Editing a minibinder against a YCII-related domain

The target was a YCII-related domain-containing protein, possibly just one domain of it. Its binding site was mostly helical, with some loop and strand, and mixed acidic side chains with exposed hydrophobic ones.

Target sequence: MTKQQFFFRLIPPRPTFAEDMDDDEQELMRQHITYMGEYFEAGTVLAYGPVQDPDGWFGIALLEVLHHDEAVQFAENDPTVLAGLNSYSIAPMHIAAARGFRAEPSA

Starting minibinder, 92 residues: MSAFERFLAVIRKGDKADITAEELIELMEKAYEDAGPELKAQYVGRGIKLLISRDPSQEVFERGKALLKKLADYEPTFIRYAAKRLKAAEEQ

Predicted complex (target, then binder):
């Protein structure tokens, strides 16, 4: 029973979203950040964050789960996806290597 | 299959769903009756997003607003965001 990795992409409703969120959109994004953090602490999310693409920011996460169905459930339960704010895509991936990039985290 | 289960199947298909605005609002109203309020509130935003894309009549807009009013006490940000989108689409 080997865990698999997936690439999760969070797709904003418009290219200017990072610059022009209204208050409700900002609140939903705060809930999203909490959601990602919880699954990061649980080990499901290996890495996550915004990609600052000049054509429009979007979000990503690297997922490690047992089955594709679990990756889909993760994406479907994102608060911004539930609310209809963001859409998403998921693709399987192979993580060839990963390196820590921060000074020593607590723990 | 319950109305709520049918609703979930429809929103999963999204833009590919073979459903009119009139059929969708009727399904959402029935799904509200089938499922608990908290579950309905979780998915109503996706339903409203899809509804807007189906060029609703004024009657359908009024039914959408009425449904959101019934859900107002559950997940206020989800409901408020859905209502804001519905109002903006109606005013186009």
């Amino acid at each position: 029973m080997t865990k698999q990795q997936f690439f999760f992409r969070l797709i904003p409703p418009r290219p200017t979203f990072a610059e022009d969120m209204d208050d409700d959109e900002q609140e939903l994004m705060r809930q999203h950040i909490t959601y990602m953090g919880e699954y990061f602490e649980a080990g499901t999310v290996l890495a996550y964050g915004p990609v600052q693409d000049p054509d429009g920011w979007f979000g990503i996460a690297l997922l490690e789960v047992l089955h594709h169905d679990e990756a889909v459930q993760f994406a479907e339960n994102d608060p911004t996806v539930l609310a209809g704010l963001n859409s998403y895509s998921i693709a399987p991936m192979h993580i060839a290597a990963a390196r820590g990039f921060r000074a020593e985290p607590s723990a | 299959m319950s109305a709520f289960e049918r609703f979930l199947a429809v929103i999963r298909k999204g833009d590919k769903a073979d459903i009119t605005a009139e059929e969708l609002i009727e399904l959402m109203e029935k799904a509200y009756e089938d499922a608990g309020p908290e579950l309905k509130a979780q998915y109503v935003g996706r339903g409203i997003k899809l509804l807007i894309s189906r060029d609703p009549s004024q009657e359908v807009f009024e039914r959408g607003k009425a449904l959101l009013k019934k859900l107002a006490d559950y997940e206020p940000t989800f409901i408020r965001y859905a209502a804001k989108r519905l109002k903006a689409a109606e005013e186009q």

Every structure here was computer-generated, and every effect on binding was predicted from those structures rather than measured.

At the start, binder helix 3 rested Y43 on target L82 and K49 on target G84, while R46 formed a salt bridge with target E76. On helix 5, binder T77, F78 and Y81 gathered around target L28, binder R80 and K84 met the acidic patch at target D22 and D24, and binder R85 hydrogen-bonded to the backbone of target G84. Each design was made by editing the best binder so far, called the parent.

The first design, T77Q+F78M, brought a predicted loss in binding. Binder T77 had touched target E27 and L28, and F78 had lain against target L28, P79, L82 and A83. The variant could not be placed reliably, so its contacts were unknown, and neither edit could be blamed alone.

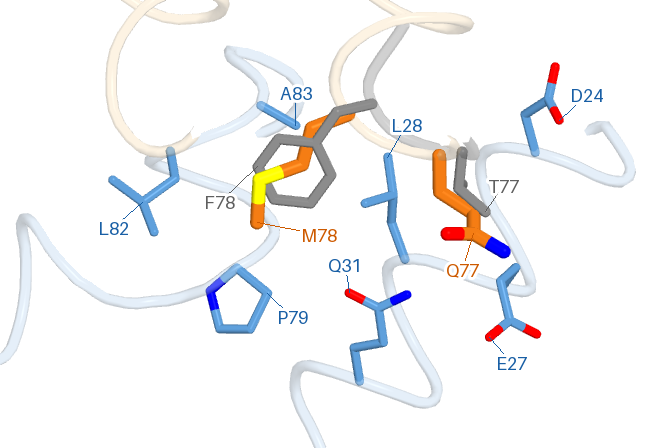
T77Q+F78M near target E27, L28 and L82, with old side chains gray, new ones orange and target residues blue. Here and below, any dashes link polar atoms that lie close in one sampled model; some don't hold up in repeat predictions, and the text doesn't count them.

With F78L+Y81K on the binder, predicted binding fell far below the parent's. Binder Y81 had contacted target D24, E25, L28 and L85 and hydrogen-bonded to E25. Lysine suits acidic neighbors but lacks a broad ring to cover leucines. That may have mattered, though there were two edits and no dependable structure.

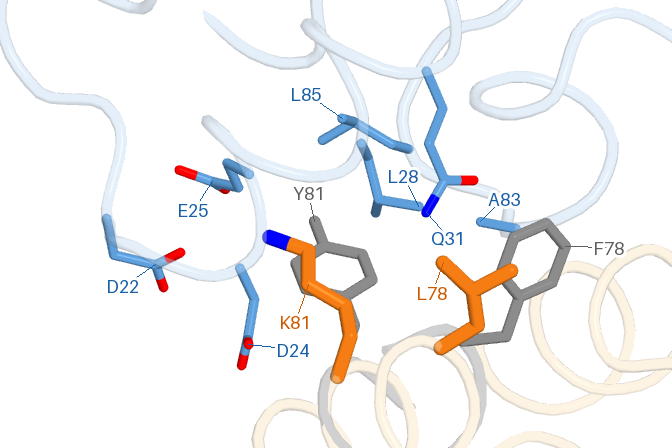
F78L+Y81K laid onto the parent's pose, near target D24, E25, L28 and L85.

The F78Y+Y81M variant was expected to bind more weakly than the parent. It added a hydroxyl at a hydrophobic contact and removed the ring and hydroxyl of binder Y81. Its placement was uncertain, but tyrosine at the other position apparently did not compensate.

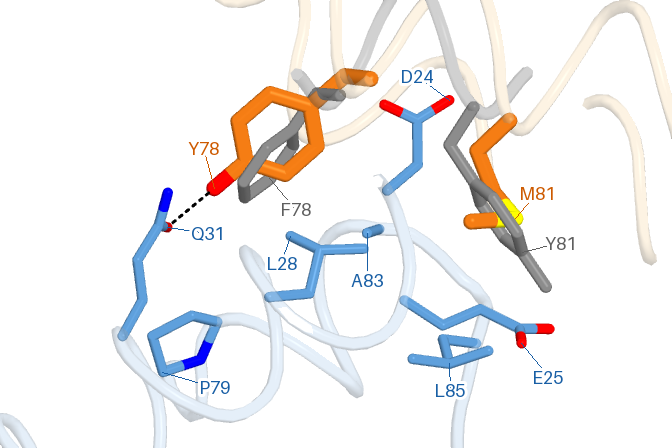
F78Y+Y81M beside target E25, L28, P79 and L85.

Carrying F78A, the binder was predicted to be stronger than the parent. Alanine kept only the contact with target A83, while binder T77 gained one with target D24. Perhaps the small side chain let helix 5 settle better. Methionine, leucine and tyrosine would have freed less room, though none was tried alone. F78A was carried forward.

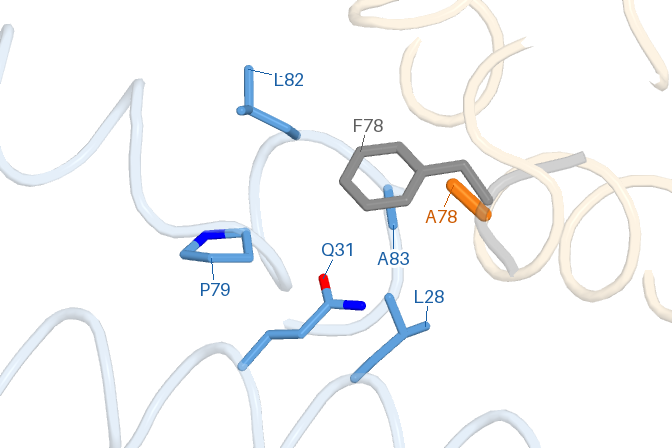
F78A facing target L28, P79, L82 and A83.

I'd call the next design, L39K+Y43H, a predicted winner. Binder position 39 had no lasting target contact before or after, and histidine rested on target L82 as tyrosine had. The hydrogen bond from binder Y81 to target E25, seen at the start, reappeared. Neither edit could take sole credit, and both joined F78A in the parent.

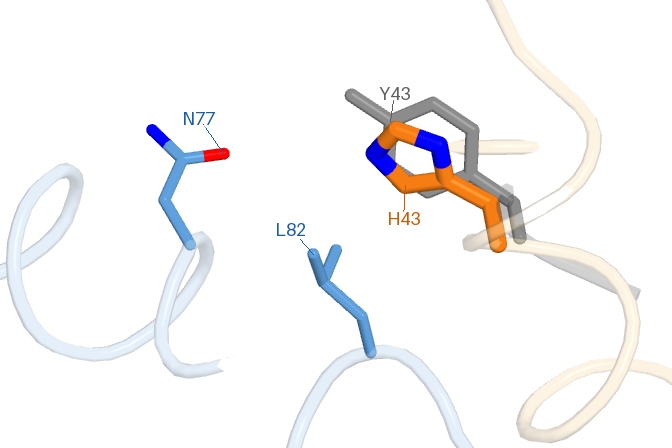
Y43H beside target N77 and L82.

The computed consequence of Q42N was a loss in binding. Both amide side chains touched target L82, so the contacts did not explain it. Asparagine, one carbon shorter, is generally less comfortable in a helix, which may have contributed.

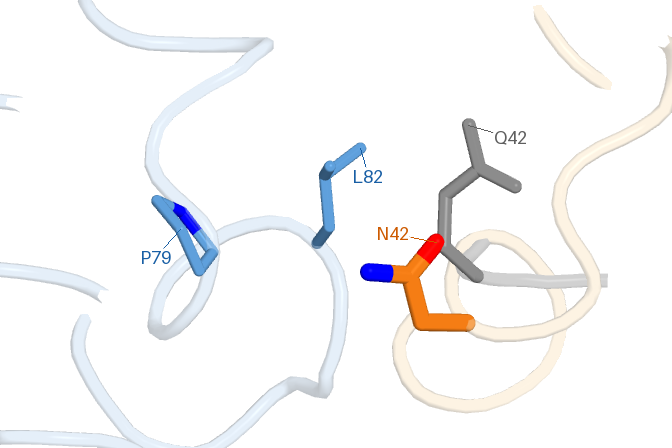
Q42N near target P79 and L82.

R12Y, on binder helix 1, sent predicted binding down. Arginine had formed a salt bridge with target E76; tyrosine still touched that residue and also reached target V72. The added packing seemingly could not repay the lost charge pair, and binder Y81 also lost its hydrogen bond.

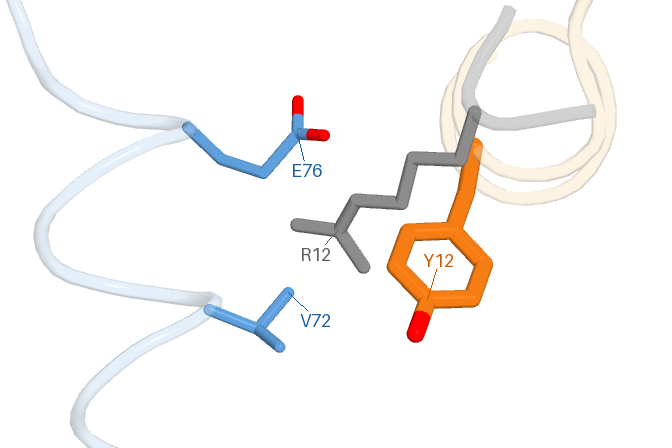
R12Y with target V72 and E76.

Against the parent, the K49L variant was modelled as binding more weakly. Lysine had lain along target G84, which leucine only grazed, although binder A78 picked up contact with target A83. A long, flexible side chain with a polar tip probably suited this loop's backbone better than a branched hydrocarbon.

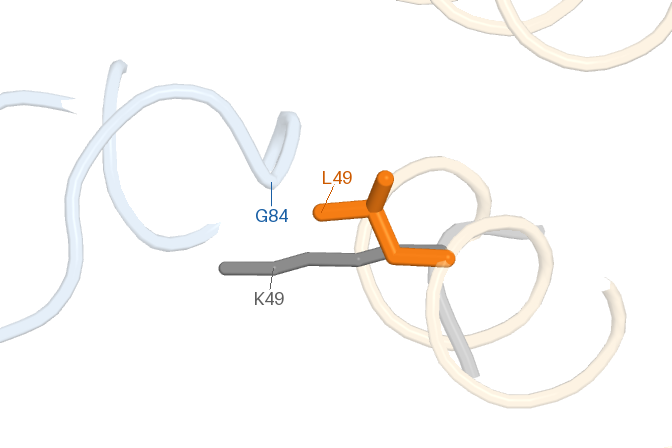
K49L next to target G84.

With H43Y+R85K, the binder was expected to be weaker than the parent. The restored tyrosine still met target L82, but the shorter lysine lost arginine's hydrogen bond to the target G84 backbone, and binder Y81 lost its bond to target E25. Keeping the charge did not keep the contact, though either edit might have caused the decline.

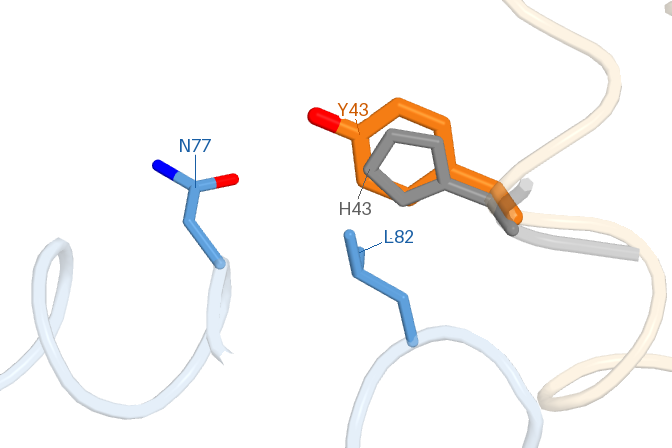
H43Y near target N77 and L82.

I'd call R46W a heavy loser in predicted binding. Arginine had done two jobs, pairing its charge with target E76 and packing against target V81 and L82. Tryptophan offers hydrophobic surface but cannot form that salt bridge, a plausible cause, although no trustworthy arrangement of the complex emerged.

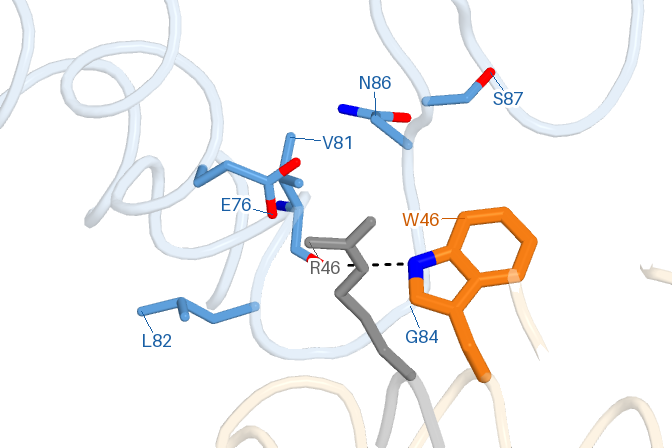
R46W among target E76, V81 and L82.

For Y81R, the predicted result was a large loss, and the binder's position was uncertain. This single edit suggested that positive charge near target D24 and E25 could not replace a tyrosine, whose ring could cover target L28 and L85 while its hydroxyl made a hydrogen bond.

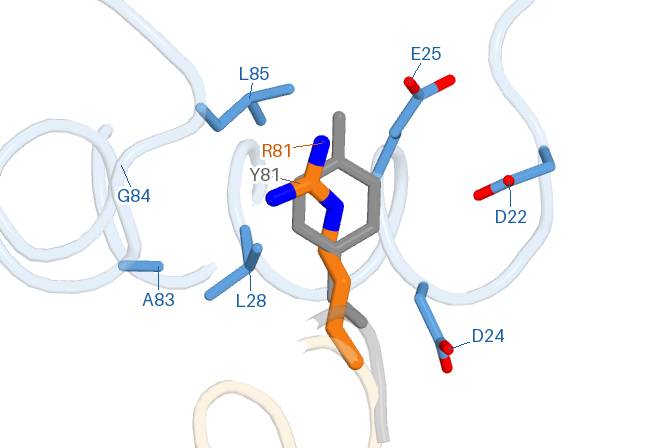
Y81R with target D24, E25, L28 and L85.

R80I+K84R drove computed binding far down. Isoleucine gave up binder R80's salt bridge and scarcely reached target D24, and binder Y81 lost contact with that aspartate too. The new R84 kept the salt bridges to target D22 and D24, and binder R46 and A78 gained some packing. The contacts cast suspicion on R80I, but it was never tested alone.

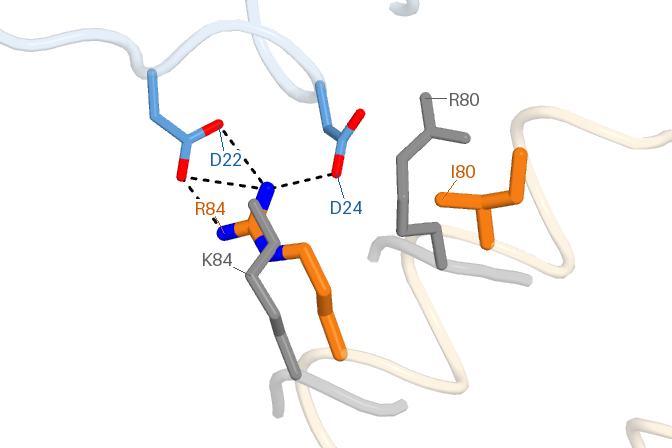
R80I+K84R facing target D22 and D24.

The K84V variant was predicted to bind less tightly than the parent. Short, uncharged valine held no steady contact where lysine had bridged target D22 and D24. Binder Y81 also lost its packing on target D24 and its hydrogen bond, so the salt bridges may have helped position the neighboring ring.

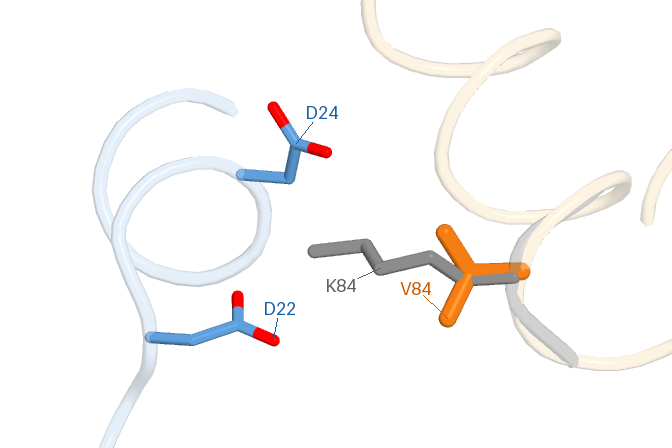
K84V opposite target D22 and D24.

Carrying H43V, the binder was modelled as far weaker. Valine lost histidine's contact with target L82, and binder Y81 slipped off target D24, while binder A78 gained contact with target A83. A beta-branched residue may have disturbed helix 3 or its seating.

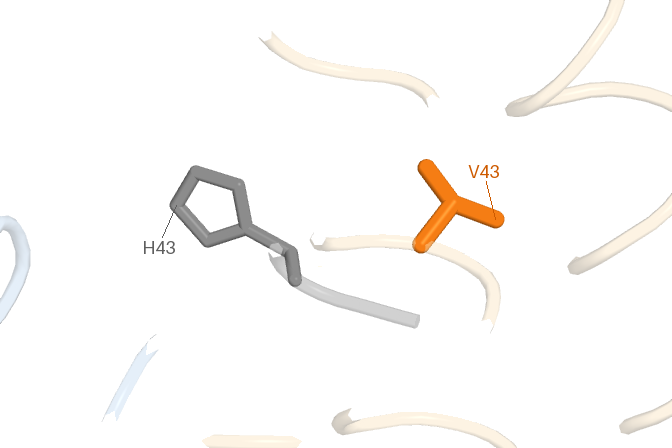
H43V with the parent laid onto the new pose and no target residue close enough to draw.

I'd call K40L a big winner in predicted binding. Neither lysine nor leucine made steady contact with the target, and binder Q42 and H43 both stopped touching target L82, so the contacts did not explain the gain. Leucine may have stabilized the binder's own fold. The result also suggested that H43V had cost more than just its contact with target L82. K40L was added to the parent.

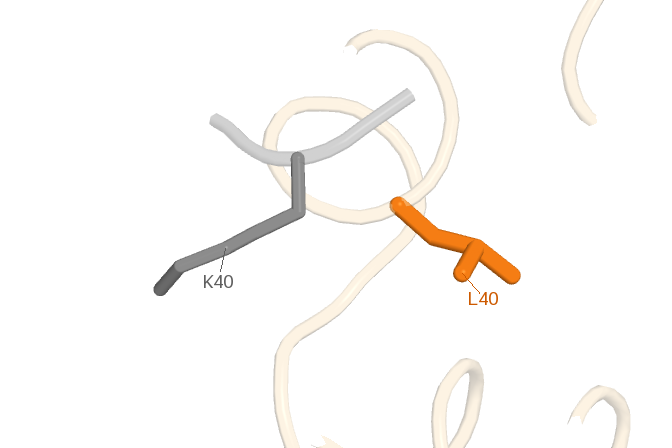
K40L with the earlier binder laid onto the new pose and no target residue within drawing range.

The expected consequence of R46W+K49R was a large loss. Binder W46 made a backbone-to-backbone hydrogen bond with target L82 and touched target G84 and S87, while binder R49 hydrogen-bonded to the target G84 backbone. The salt bridge to target E76 was gone, however. Given its earlier result alone, R46W was the likelier cause.

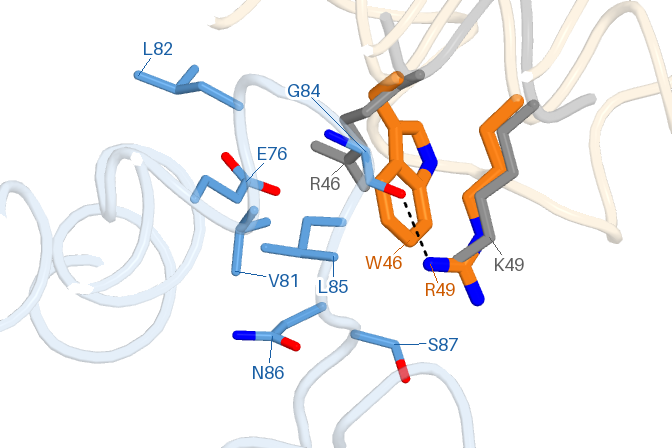
R46W+K49R near target E76, L82, G84 and S87.

With K49R+R85A, predicted binding went down. Binder R49 hydrogen-bonded to the backbone of target G84 and L85, but alanine lost binder R85's hold on that loop. Binder Y81 also lost its contact with target D24 and its bond to target E25. Both designs that replaced R85 fared worse, hinting at its value, though each carried a second edit.

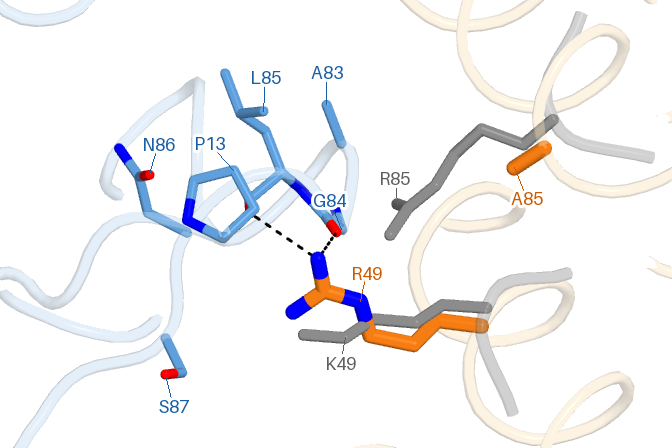
K49R+R85A beside target A83, G84, L85 and N86.

The best design overall was L39K+K40L+Y43H+F78A. Its interface was modelled with confidence, and it was predicted to bind far better than the start.

Final sequence: MSAFERFLAVIRKGDKADITAEELIELMEKAYEDAGPEKLAQHVGRGIKLLISRDPSQEVFERGKALLKKLADYEPTAIRYAAKRLKAAEEQ

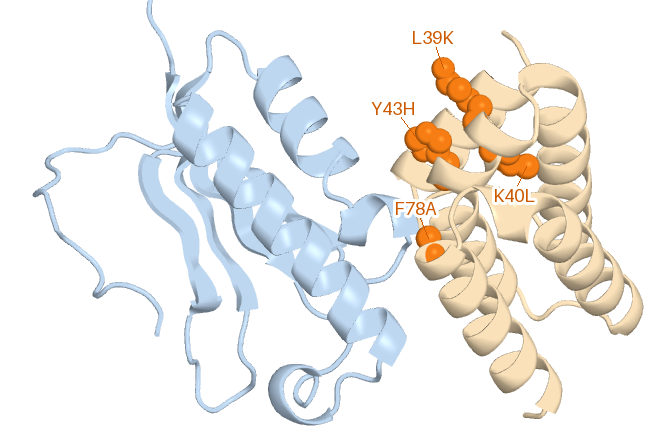
The whole final complex, with the target pale blue, the binder pale orange and the side chains of L39K+K40L+Y43H+F78A as orange spheres.

Against this target, the predictions favored positive side chains facing the acidic residues: binder R46 at target E76, probably supported by binder R12, and binder R80 and K84 at the patch formed by target D22 and D24. They favored tyrosine at binder position 81, covering target L28 and L85 and bonding to target E25, with binder T77 alongside. The loop at target G84 appeared to prefer long, basic partners such as binder K49 and R85.

They also favored a small alanine at binder position 78, leucine at 40, and K39 together with H43, although none held a steady target contact in the final model. The changes they argued against were trading the binder's basic interface residues for hydrophobic or aromatic ones, replacing its Y81, shortening its Q42 and putting valine at position 43. Extra contacts alone were no guarantee of better predicted binding.